The target is the enamine deaminase RidA from Actinomycetes: MRNPTPVTSPAIGPAAGPYSPAVRVGDLLFVSGQGPFRPDGSQAGPTFHDQAEAVFDNIAALAAEAGTSLAHAVRIGCYLSTLAHFAEWNEACQRRLSAPHPARTTVPVALPGFDIEVDAVLWIPPASEDAASEDAAR

The starting binder is a nanobody: QVQLQESGGGLVQAGGSLRLSCAASGSTFGLILMGWYRQAPGKQRELVAVIDARGTIYADSVKGRFTISRDNAKNTVYLQMDSLRPEDTAVYYCNALFYRSGLEDYWGQGTQVTVSS

The site is mostly helical, spanning the target's L83 to E88, N90, E91, R95 and H49, with T47 and T82 in loops and T106 on a strand. Every structure and verdict on binding here comes from computation, with no experiment behind it. Each swap is made in the running best nanobody, numbered sequentially rather than by an antibody scheme.

Q: Binder L97, in CDR3, packs against the target's L83 and F86. What does L to N at position 97 do?

A: The modelled interface deteriorates sharply, and no reliable pose emerges. Asparagine is close to leucine in size, but its polar amide probably suits these two greasy neighbors poorly.

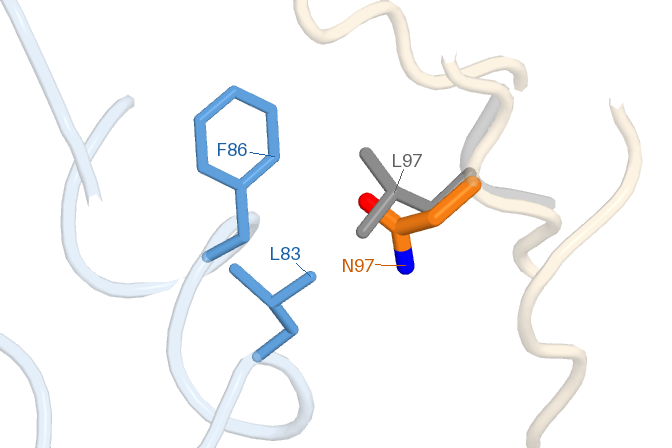
L to N at position 97 beside L83 and F86, with the old side chain gray, the new one orange and target residues blue. These views use one predicted model apiece and draw its polar contacts as dashes; some don't hold up in repeat predictions, and the text doesn't count them.

Q: In CDR1, L33 rests on the target's L83. How does L to K at position 33 fare?

A: It comes out far behind in the prediction, with no dependable placement. Lysine likely brings a charge to a surface that cannot compensate for it.

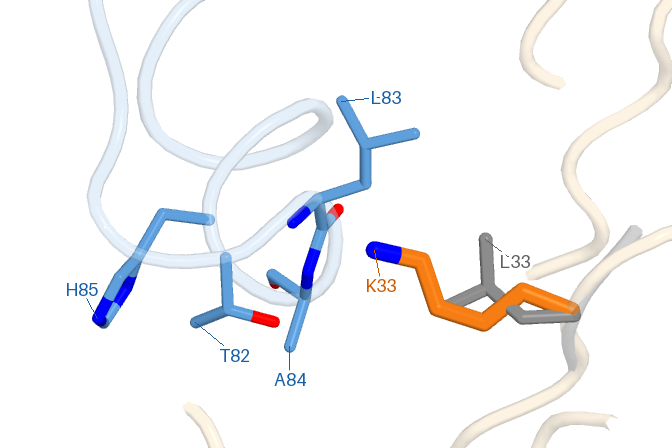
L to K at position 33, overlaid on the earlier pose, near target T82, L83, A84 and H85.

Q: What about L to V at position 97, a smaller hydrophobe where leucine meets the target's L83 and F86?

A: This candidate ranks much lower, and its pose is uncertain. Being nonpolar is apparently not enough: valine, one carbon shorter, may fail to reach both partners.

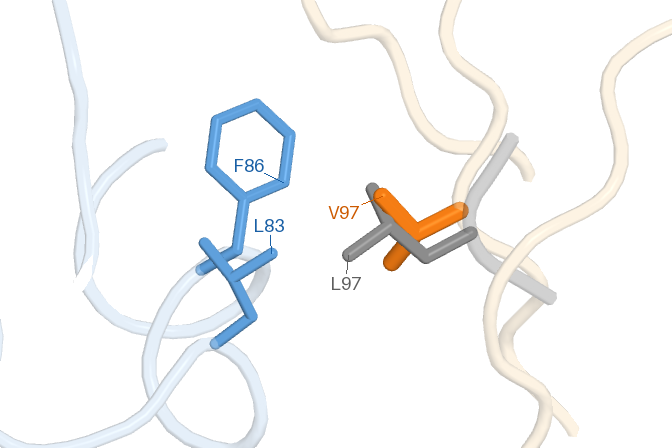
L to V at position 97, with target L83 and F86.

Q: And L to F at position 97, a larger hydrophobe facing the same target pair?

A: The prediction puts it far behind, without a trustworthy pose. The rigid ring may crowd the space. Taken together, the swaps here suggest a need for leucine's particular size and shape.

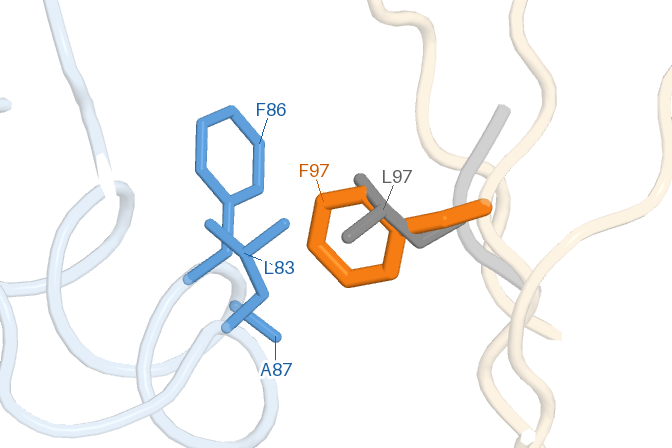
L to F at position 97, overlaid on the earlier pose, near target L83, F86 and A87.

Q: V50, in CDR2, sits against the target's A84. What follows from V to L at position 50?

A: The modelled interface deteriorates badly, leaving no convincing arrangement. There may be little room for extra bulk opposite this alanine.

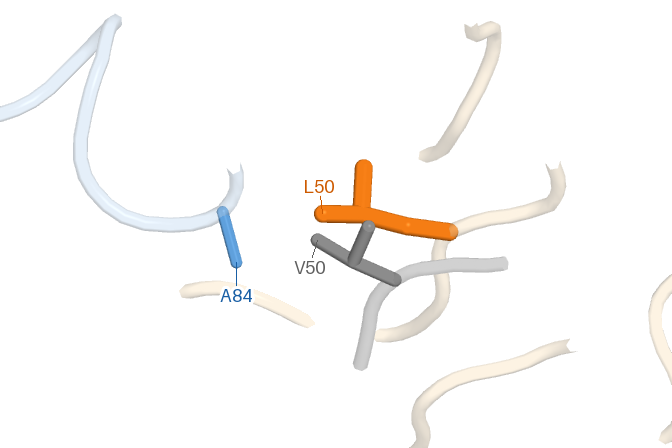
V to L at position 50, with target A84.

Q: Also in CDR2, I57 leans on the target's T82. Where does I to H at position 57 land?

A: It ranks lower, though the drop is milder than the preceding ones. The pose is unreliable, so we can only suppose that a flat, polar ring fits the threonine less well than a branched hydrocarbon.

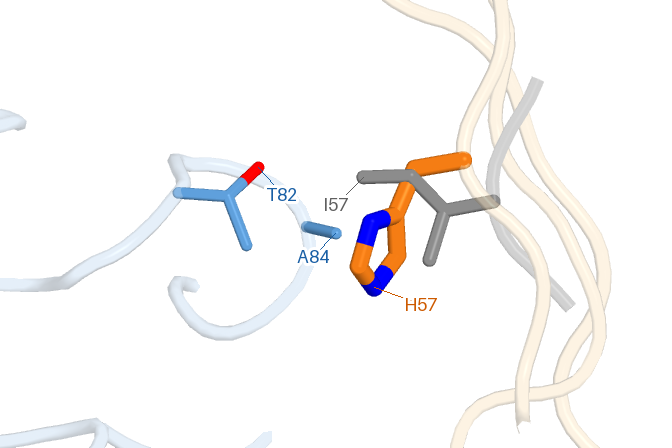
I to H at position 57, with target T82 and A84.

Q: N95, at the base of CDR3, only grazes the target's A87. Does N to S at position 95 matter?

A: Yes, the candidate falls far behind in the prediction and finds no secure pose. So faint a contact does not explain the loss; asparagine may help support the nanobody's own loop.

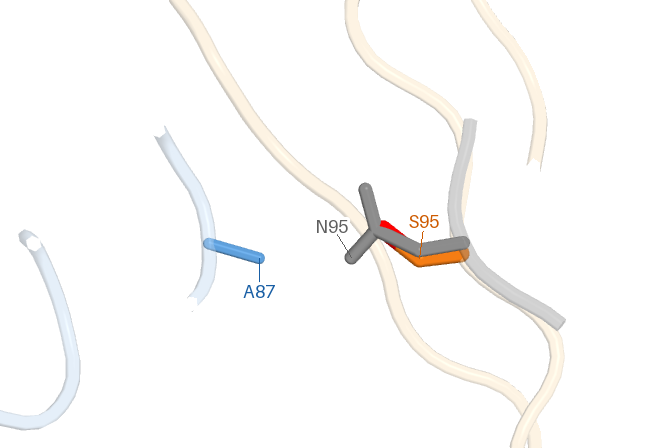
N to S at position 95, with target A87.

Q: Returning to L33 and its contact with the target's L83, what comes of L to T at position 33?

A: It ranks far lower, with no credible docking. Threonine is shorter and more polar, and probably covers the target's leucine poorly.

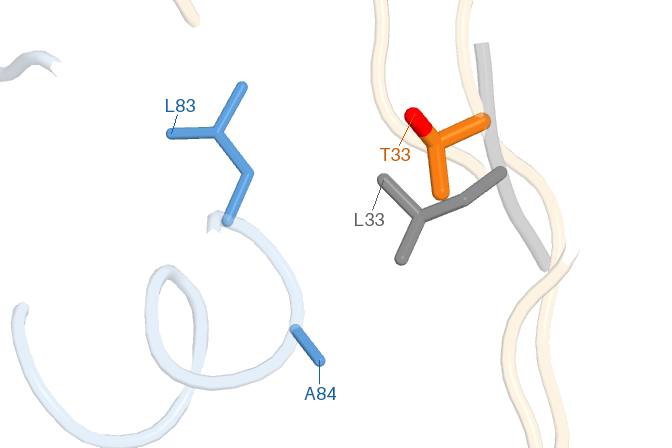
L to T at position 33, with target L83 and A84.

Q: A53, in CDR2, has no lasting contact with the target. What happens with A to D at position 53?

A: The modelled interface improves, and this becomes the running best. The aspartate makes no lasting contact either, so contacts do not explain the gain. An effect on loop shape or overall charge is possible.

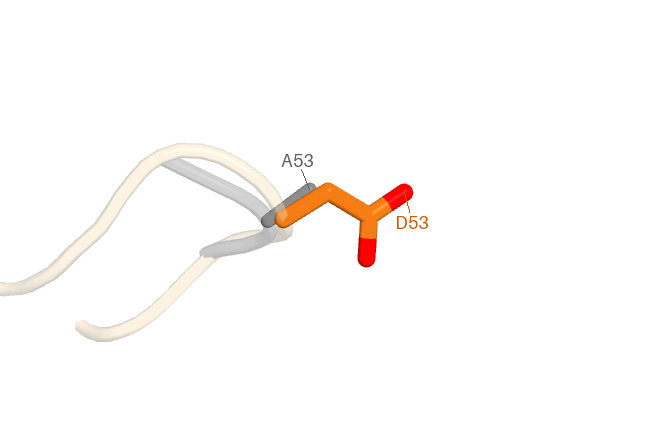
A to D at position 53, with no target residue near enough to show.

Q: Y99, in CDR3, likewise lacks a steady partner on the target. How does Y to D at position 99 compare?

A: The prediction is about level, and the swap is not kept. Aspartate also stays clear of the target, consistent with the small effect.

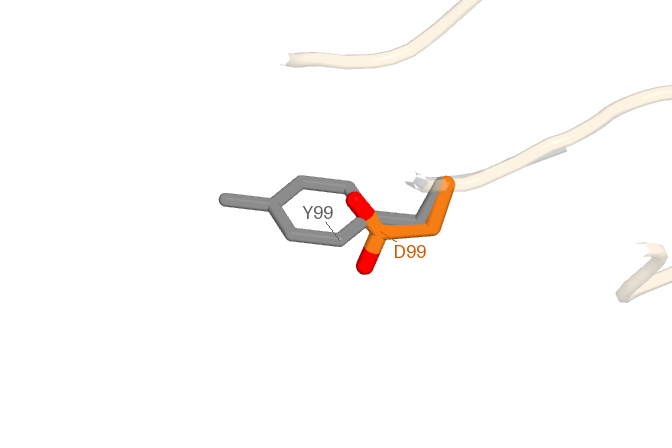
Y to D at position 99, with no target residue in range.

Q: D105, in CDR3, lies against the target's F86 and hydrogen-bonds to its N90. What does D to E at position 105 bring?

A: The modelled interface deteriorates severely, and the pose becomes doubtful. The charge is unchanged, so the extra carbon probably carries the carboxylate out of position for N90.

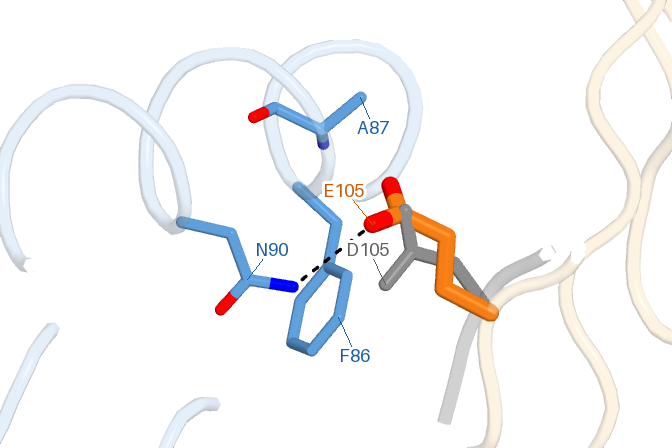
D to E at position 105, with target F86, A87 and N90.

Q: V50 still touches the target's A84. What if its side chain goes entirely, with V to G at position 50?

A: The candidate comes out ahead in the prediction and becomes the running best. Glycine has no steady contact itself, but binder L33 now packs on the target's A84, and binder L47 on its H85. Removing bulk seems to let the helix settle closer, which also fits the result with leucine.

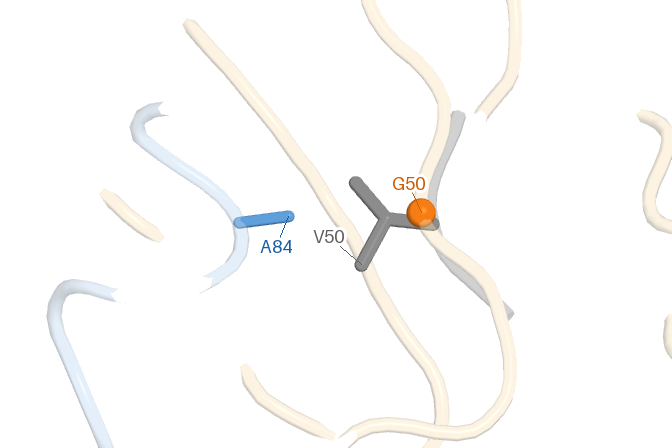
V to G at position 50, with target A84.

Q: With D53 and G50 in place, Y99 still holds no steady contact. How does Y to D at position 99 do in this setting?

A: Now it ranks higher and is carried forward. D99 gains no target partner, and binder L103 loses its packing on the target's L83, so the contacts leave the gain unexplained. The swap's value may depend on its background.

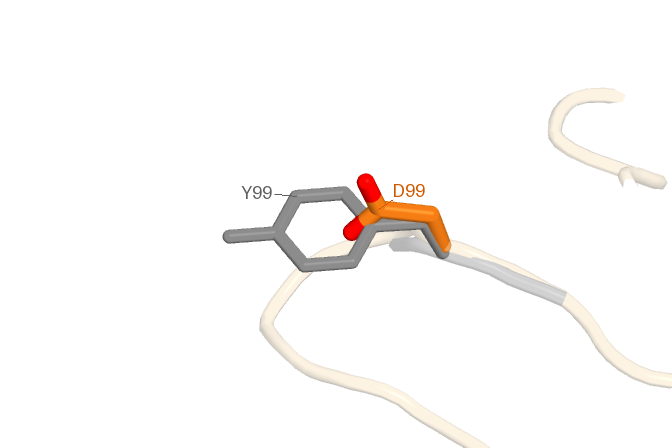
Y to D at position 99 in the G50 background, with no target residue close by.

Q: D105 engages the target's F86 and N90. What is the effect of D to M at position 105?

A: It comes out well behind in the prediction. Methionine packs on the target's F86 and A87, but the hydrogen bond to N90 is gone. Binder R45 also stops packing on the target's E91, and binder L47 on its H85. Added nonpolar contact apparently cannot replace a well-placed polar one.

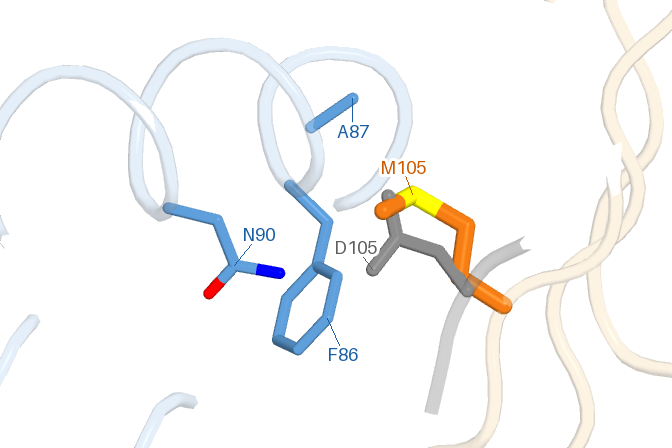
D to M at position 105, with target F86, A87 and N90.

Q: F29, in CDR1, makes no consistent target contact. What about F to N at position 29?

A: The ranking hardly moves, and the running best stands. Asparagine makes no consistent contact either, so this position seems to contribute little to recognition.

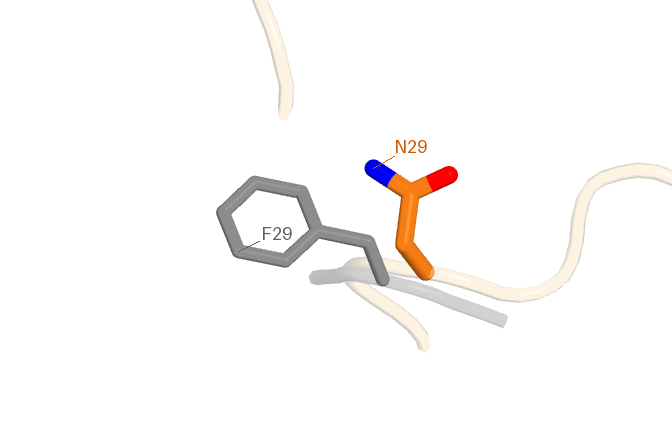
F to N at position 29, with no target residue near enough to draw.

Q: L33 now touches both L83 and A84 on the target. Where does L to V at position 33 rank?

A: Far lower. Valine keeps both partners, yet binder R45 loses its packing on the target's E91, and binder D105 its hydrogen bond to the target's N90. The shorter side chain may shift the whole nanobody. As with lysine and threonine, leucine's mix of reach and nonpolar shape seems hard to replace.

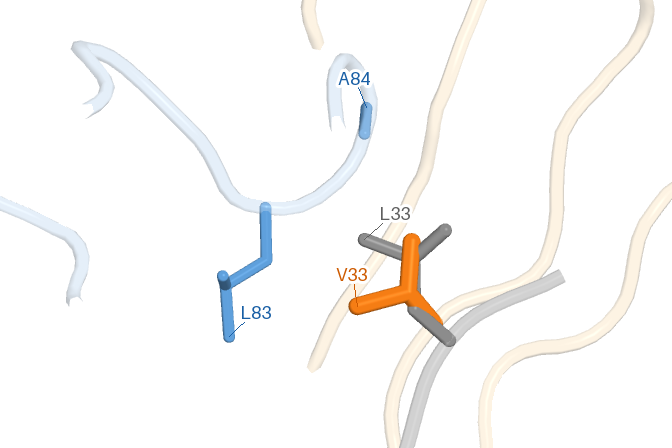
L to V at position 33, with target L83 and A84.

Q: What happens with D to G at position 105, where aspartate meets the target's F86 and N90?

A: The modelled interface deteriorates, though less than with glutamate or methionine. Glycine holds neither contact. Leaving a gap may cost less than inserting a longer side chain that fits poorly.

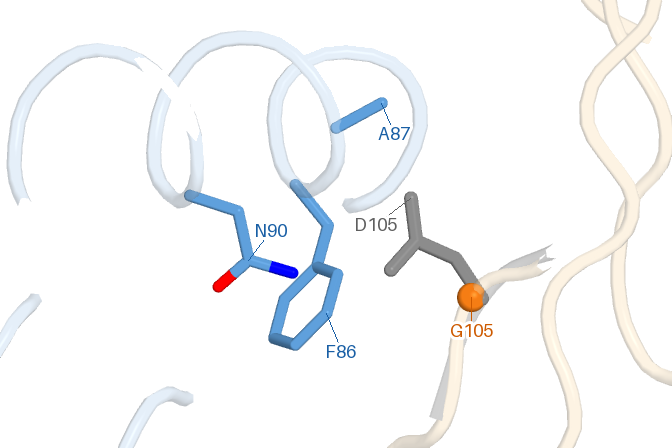
D to G at position 105, with target F86, A87 and N90.

Q: N95 just brushes the target's A87. What does N to R at position 95 give?

A: The candidate ranks much lower, with no believable pose. Arginine may crowd the helix, but since the smaller serine also loses, asparagine's own shape or hydrogen bonding probably matters.

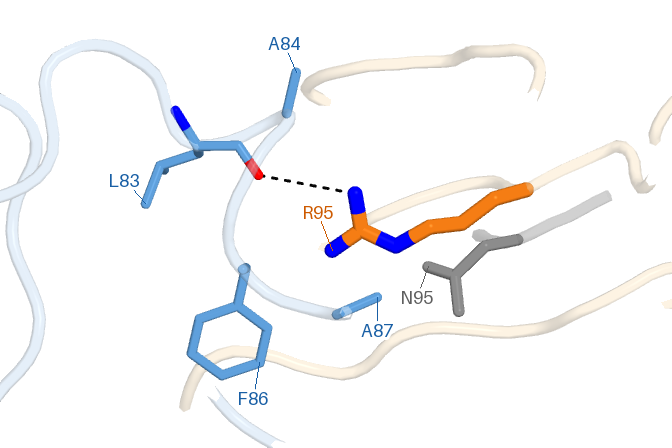
N to R at position 95, with target L83, A84, F86 and A87.

The best design overall combines A to D at position 53, V to G at position 50 and Y to D at position 99. It ranks far above the start, with a moderately confident predicted interface.

Its sequence is: QVQLQESGGGLVQAGGSLRLSCAASGSTFGLILMGWYRQAPGKQRELVAGIDDRGTIYADSVKGRFTISRDNAKNTVYLQMDSLRPEDTAVYYCNALFDRSGLEDYWGQGTQVTVSS

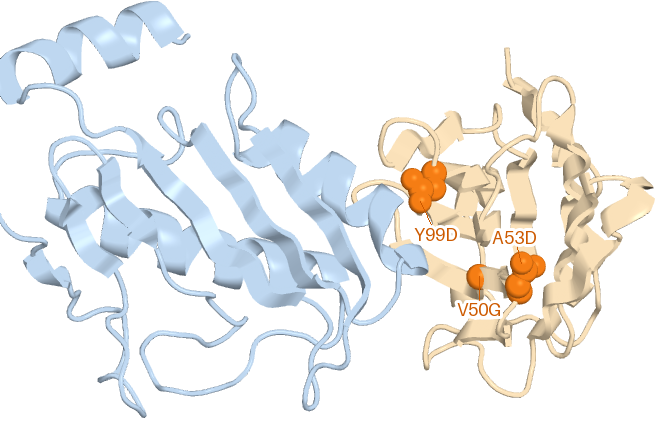
The final complex, with the target pale blue, the binder pale orange and the changed side chains as orange spheres.

For this target, the predictions favor leucines at binder positions 33 and 97, covering the target's L83, A84 and F86, and a short acidic D105 that reaches its N90. They prefer glycine at binder position 50, leaving room for the helix, along with the original I57 and N95. Aspartates at 53 and 99 help in the models for reasons the contacts do not reveal.

Other binder contacts are present but untested by swaps. Y37 hydrogen-bonds to the backbone of target A84, R45 forms a salt bridge with target E91, and L47 packs on target A84 and H85 while its backbone bonds to E88. Binder Q44 meets target H49, W107 meets target A87, and L103 lies on target F86 and T106.

The predictions argue against making either central leucine polar or changing its size, adding bulk at binder position 50, or replacing N95 or D105. Even conservative swaps in this snug patch carry a large predicted cost.